Designing a small binder for a Micromonosporaceae CBM2 domain

How can a small protein cover exposed aromatic and aliphatic side chains while accommodating the charged and polar groups around them? That was the problem posed by this site, a set of strands and loops on a CBM2 domain-containing protein from Micromonosporaceae. All structures and binding effects described here were inferred by computation, not observed in experiments.

Target sequence: MGAWSVDTPDVRGTYRVVQSFRDGFIGEILIKNTAGSDRAWTVRLDFPAGVGELRNQWLEGQPQPVFTQVDGEFVWRSTVDVRPGSTVSLRFQFGRVNAAPVPSVCTVNDAPCAFP

Starting binder, 65 residues: MRSPKELAREYLRALRRGERDEELLRQLKNHPGVSGVMVDEDYGFVLVVNEDGIKRQFDAEELED

In silico complex, binder last:
Amino acid sequence: MGAWSVDTPDVRGTYRVVQSFRDGFIGEILIKNTAGSDRAWTVRLDFPAGVGELRNQWLEGQPQPVFTQVDGEFVWRSTVDVRPGSTVSLRFQFGRVNAAPVPSVCTVNDAPCAFP
Amino acid sequence: MRSPKELAREYLRALRRGERDEELLRQLKNHPGVSGVMVDEDYGFVLVVNEDGIKRQFDAEELED
């Protein structure tokens, strides 16, 4: 047992598909800061085999995060903290080769994403 | 120089007339203010605009009013 009693993450991610196309899709991780102070975030994302290559990625309407790929996982790190109660939309465009666009890994600050 | 949204609207108007203006599409894809374009004959059109490092997504309905 740690000294803190709360397991609810202060920064929470929700994954959804924004738009599907015949040969790809645009997905979103909606990142919400429920803490009382600014928070940085790190997203880790991966998919099962059959989802195509990453074609584009951006933070909607915000300064862009740092993007990298570590051992096949896609990783974004914030460059601007998210203010208390605020939400940002991380978006990515993948090719699709007949696989469902459901992540095998989706975390924000090591907490699993919610799926609607 | 026409903006990404103006070029996209012109392209979409031509599509509604049954015209596929490949030169406009090429101009749009090469425009410095465009981060991405997805065009799918069955599923539509998406533009990602980059204005001074801030990127925003627009679909056909948003562009056409």

The binder, which began as the running best, met the target mainly through three strands. The first two lay against the target's Phe21, Arg22 and Ile26, with the second also reaching Trp58, and the third ran along target residues Trp58 to Gln64. Every mutation below was made in the binder.

1. Phenylalanine in place of Lys55, on the third strand, was predicted to be neutral, and lysine stayed. Both side chains rested against the target's Trp58 and Gln64, and the backbone hydrogen bond to Gly61 persisted. The ring apparently offered little beyond the lysine's hydrocarbon stem.

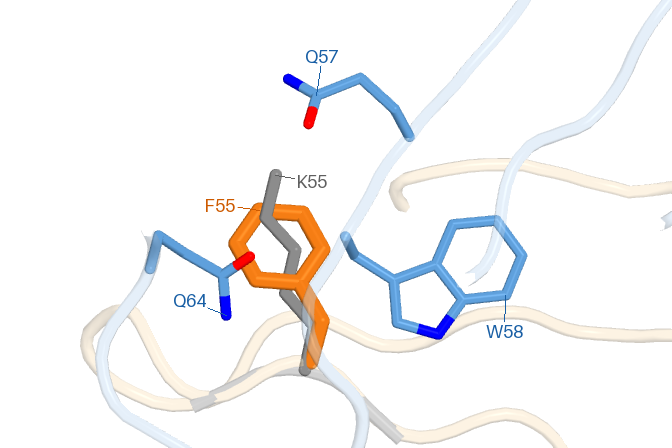
Phenylalanine in place of Lys55 near target Trp58 and Gln64, with the old side chain gray, the new one orange and target residues blue. Here and below, any dashes link polar atoms that lie close in one sampled model; the discussion ignores those that don't recur across predictions.

2. Methionine in place of Gln57, on the same strand, was predicted to strengthen binding and gave a new running best. It gave up a hydrogen bond to the target's Arg91 but reached Ile26, keeping the Trp58 contact and the backbone bond to Glu60. Covering nonpolar surface was probably worth more than the polar link.

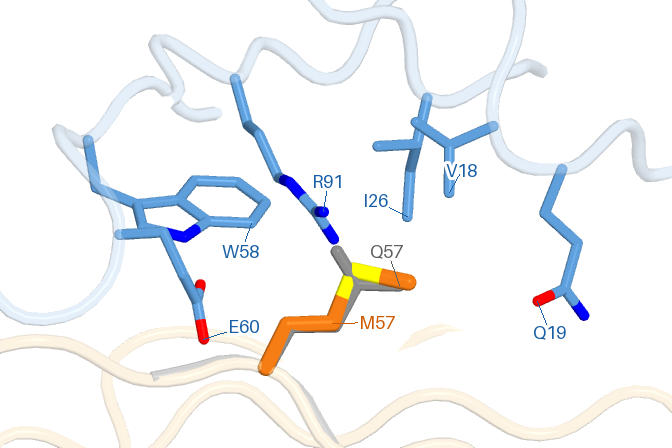
Methionine in place of Gln57, with target Ile26, Trp58, Glu60 and Arg91.

3. Phenylalanine in place of Met57 ranked worse, so methionine was retained. The ring kept methionine's contacts and added the target's Val18, which leaves the result unexplained by contacts alone. A rigid ring may have fitted less comfortably than a flexible chain.

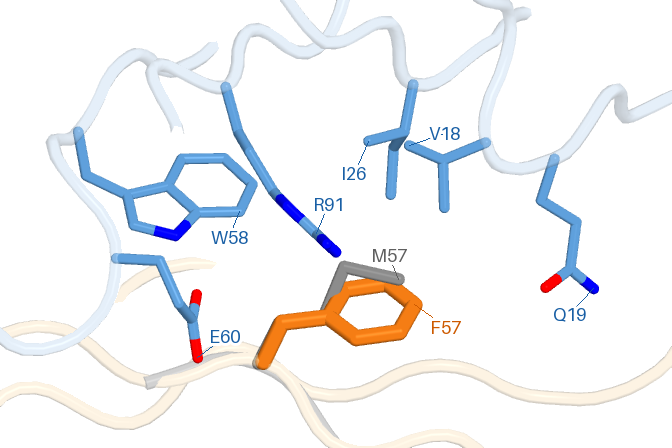
Phenylalanine in place of Met57, with target Val18, Ile26 and Trp58.

4. Arginine in place of Met57 was computed to be strongly unfavorable and was discarded. It hydrogen-bonded to the target's Gln19, but lost Ile26 and brought a positive charge close to Arg91. Repulsion and poorer nonpolar coverage probably outweighed the new bond.

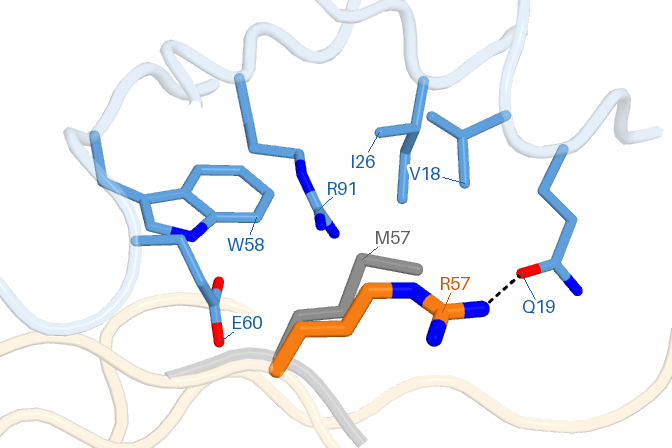
Arginine in place of Met57, with target Gln19, Ile26, Trp58 and Arg91.

5. Glutamine in place of Ile54, on the third strand, was expected to reduce affinity and was not kept. Isoleucine had touched the target's Gly61, Gln62 and Pro63, whereas glutamine missed the proline, whose ring plausibly favors a nonpolar partner. The salt bridge from binder Asp42 to target Arg22 also disappeared.

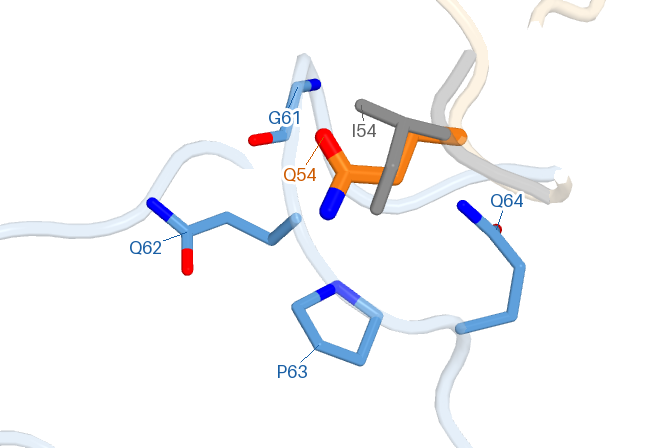
Glutamine in place of Ile54, with target Gly61, Gln62 and Pro63.

6. Isoleucine in place of Val48, on the second strand, ranked about the same, and valine remained. Either branched side chain met the target's Trp58, so the extra carbon seemed tolerated without being useful. Elsewhere, new hydrogen bonds to target Asn56 and Gln64 accompanied loss of the Arg22 salt bridge.

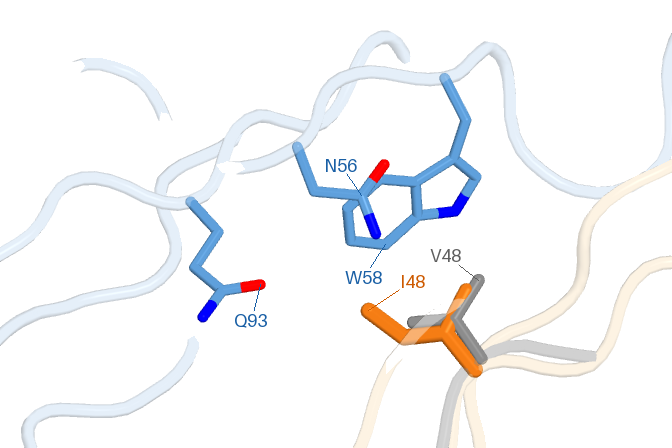
Isoleucine in place of Val48, with target Asn56, Trp58 and Gln93.

7. Threonine in place of Met38, on the first strand, was predicted to be beneficial and joined the running best. Methionine had spread across the target's Phe21, Ile26 and Gln93. Threonine left Ile26, stayed against Phe21 and hydrogen-bonded to Gln93. Either that bond or a compact, branched shape suited to a strand could have helped.

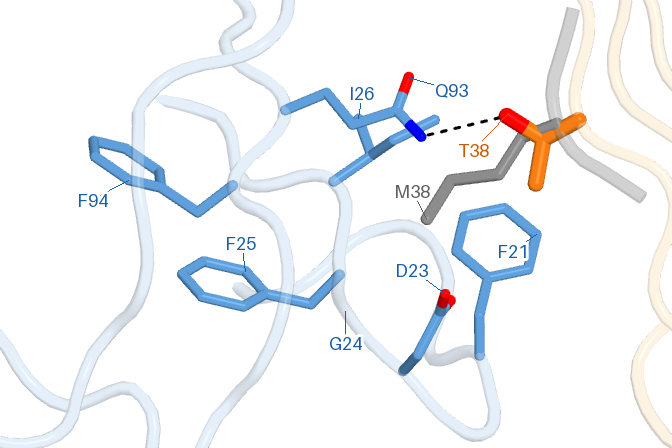
Threonine in place of Met38, with target Phe21, Ile26 and Gln93.

8. Histidine in place of Tyr43, on the second strand, ranked far worse and was dropped. Tyrosine had lain along the target's Ser20, Phe21 and Arg22, with a backbone bond to Gln19. Histidine kept only Phe21 and bonded to Asp23, while the binder moved and lost its hydrogen bonds from Ser35 to target Asn56. The larger ring may have helped hold the original alignment.

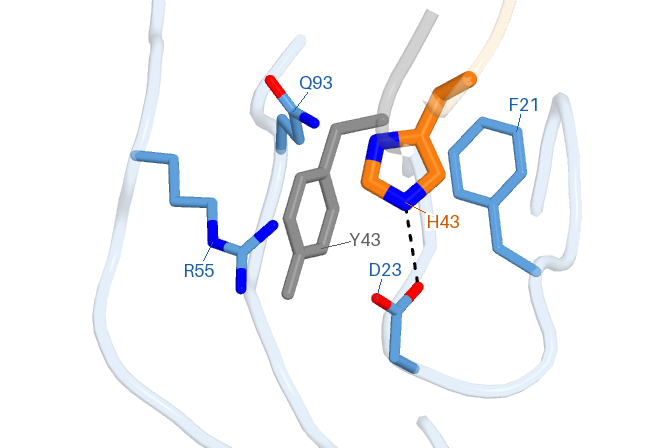
Histidine in place of Tyr43, with the old binder laid onto the new pose, near target Phe21 and Asp23.

9. With tyrosine in place of Val46, also on the second strand, predicted binding was essentially unchanged, so valine stayed. Both touched the target's Gln19 and Phe21. Tyrosine added a hydrogen bond to Gln19, but binder Tyr43 lost its backbone bond to that residue, perhaps cancelling any gain.

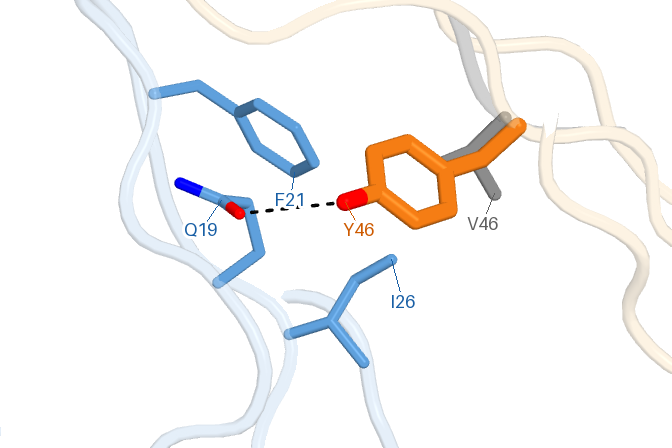
Tyrosine in place of Val46, with target Gln19, Phe21 and Ile26.

10. Tyrosine in place of Lys55 was computed to be neutral and was not adopted. Like phenylalanine, it preserved the contacts with target Trp58 and Gln64 and the backbone bond to Gly61. The positive charge here appeared dispensable.

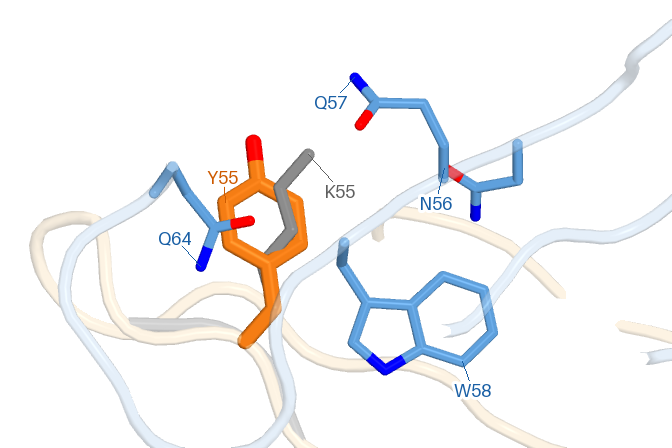
Tyrosine in place of Lys55, with target Trp58 and Gln64.

11. Valine in place of Thr38 ranked about level with the running best, which kept threonine. Valine still touched the target's Phe21 but could not hydrogen-bond to Gln93, while binder Val46 regained contact with target Ile26. Since valine and threonine are similar in shape, the earlier gain probably owed more to shape than to the hydroxyl.

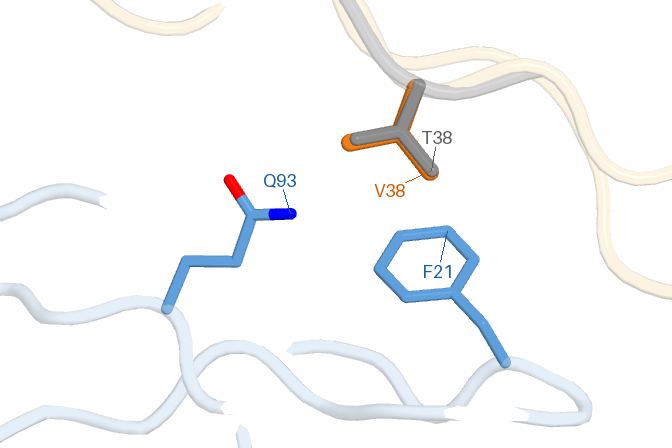
Valine in place of Thr38, with target Phe21 and Gln93.

12. Glycine in place of Thr38, together with leucine in place of Met57, was predicted to weaken binding, and neither was kept. Leucine reproduced methionine's contacts, whereas glycine scarcely reached the target's Phe21 and Gln93. A hydrogen bond and salt bridge to target Arg22 were also lost. Glycine, a poor strand former, was the likelier cause, but neither mutation was tried alone.

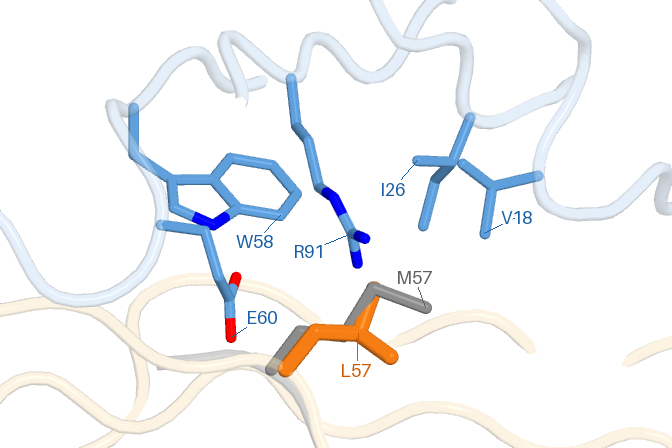
Leucine in place of Met57, with target Ile26, Trp58 and Glu60.

13. Asparagine in place of Val48 was predicted to be severely deleterious and was rejected. Valine had rested against the target's Trp58, but this variant yielded no reliable bound structure, so its contacts were unknown. A polar amide may have suited the indole poorly or unsettled the binder's own strand.

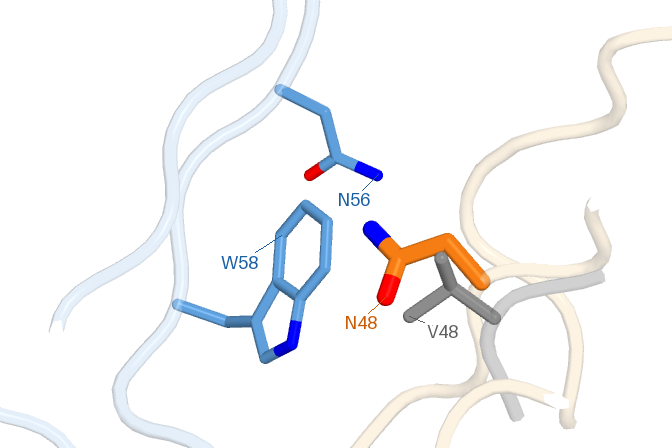
Asparagine in place of Val48, with the variant laid onto the earlier design's pose, near target Asn56 and Trp58.

14. Arginines in place of both Lys55 and Met57 ranked worse, leaving the running best intact. Arg55 kept lysine's contacts and added a hydrogen bond to the backbone of target Gln57. Arg57 again abandoned the target's Ile26 and approached Arg91. Its earlier result as a single mutation suggested that it was responsible.

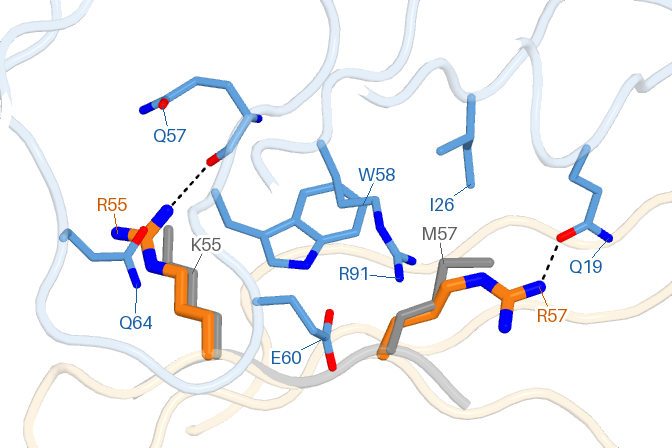
Arginines in place of Lys55 and Met57, with target Ile26, Gln57, Trp58 and Arg91.

15. Glutamate in place of Gly44, with alanine in place of Val46, was expected to enhance affinity, and both entered the running best. On the second strand, glycine had made no stable contact, whereas glutamate hydrogen-bonded to the target's Gln19 and lay against Phe21. Alanine kept Phe21 but withdrew from Gln19, whose backbone-mediated bond with the binder passed from Tyr43 to Phe45. The smaller residue may have made room for the larger, though their contributions were not separated.

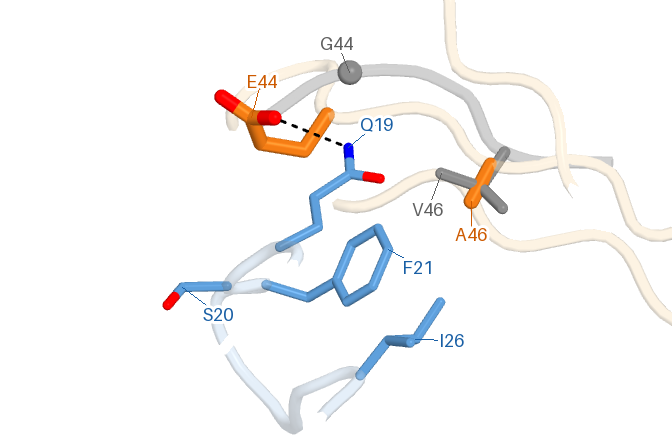
Glutamate in place of Gly44 and alanine in place of Val46, with target Gln19 and Phe21.

16. Glutamine in place of Arg56, on the third strand, was predicted to weaken binding greatly, so arginine was retained. Arginine had rested against the target's Gly61, while glutamine only grazed Glu60 and Gly61. The binder settled differently, and its Thr38 lost target Phe21 and Gln93. So modest an original contact hardly explained the penalty, although attraction toward Glu60 may have mattered.

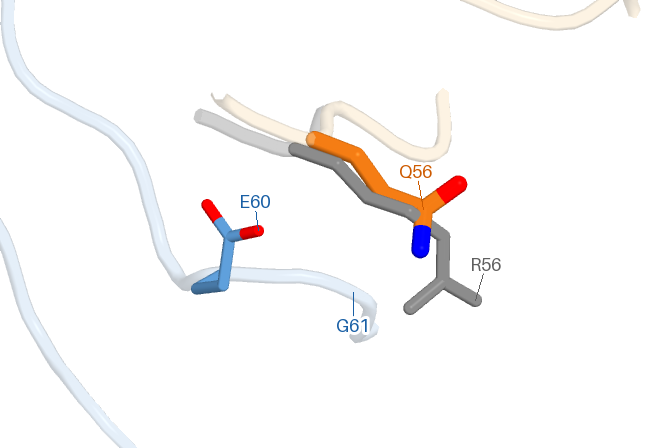
Glutamine in place of Arg56, with target Glu60 and Gly61.

17. Glutamate in place of Asp40, with valine in place of Ala46, was computed to be unfavorable, and both were set aside. On the first strand, Glu40 kept aspartate's contacts with the target's Phe21 and Arg22 but approached the like-charged Asp23. Val46 added target Ile26, yet the bonds from binder Phe45 to Gln19 and from Asp42 to Arg22 vanished. Repulsion, crowding or both could have been responsible.

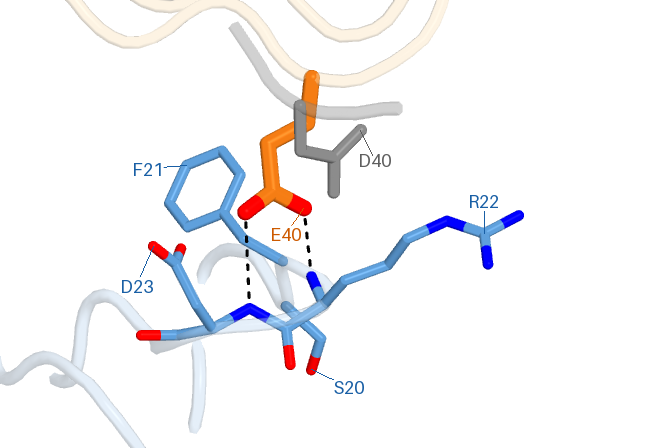
Glutamate in place of Asp40, with target Phe21, Arg22 and Asp23.

The best design overall was variant 15, carrying Thr38, Glu44, Ala46 and Met57. It ranked far better than the start, and its interface was predicted with confidence.

Final sequence: MRSPKELAREYLRALRRGERDEELLRQLKNHPGVSGVTVDEDYEFALVVNEDGIKRMFDAEELED

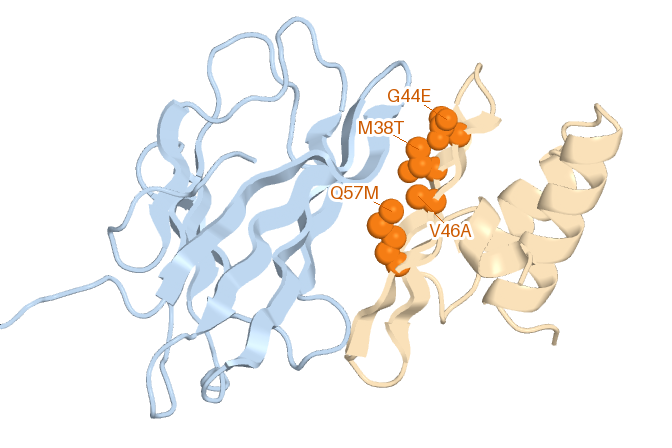
The final complex, with the target pale blue, the binder pale orange and side chains that differ from the start as orange spheres.

For this target, the predictions favored nonpolar coverage of Ile26 and Trp58, supplied by a flexible methionine at binder position 57 and, against Trp58, valine or isoleucine at 48. Around the target's Phe21 and Gln19, they favored a small branched residue at binder position 38 and the pairing of Glu44 with Ala46. The binder's Ile54 against target Pro63 was worth keeping, as were its Tyr43 and Arg56, whose replacements altered the modelled binding arrangement. Binder Asp40 and Asp42 engaged target Arg22, while positions 35, 45, 55 and 57 supplied backbone hydrogen bonds, with 55 accepting lysine or aromatic side chains. The predictions argued against positive charge beside the target's Arg91, phenylalanine at binder position 57, polar amides at 48 or 54, and trading a nonpolar contact for an extra hydrogen bond without regard to fit.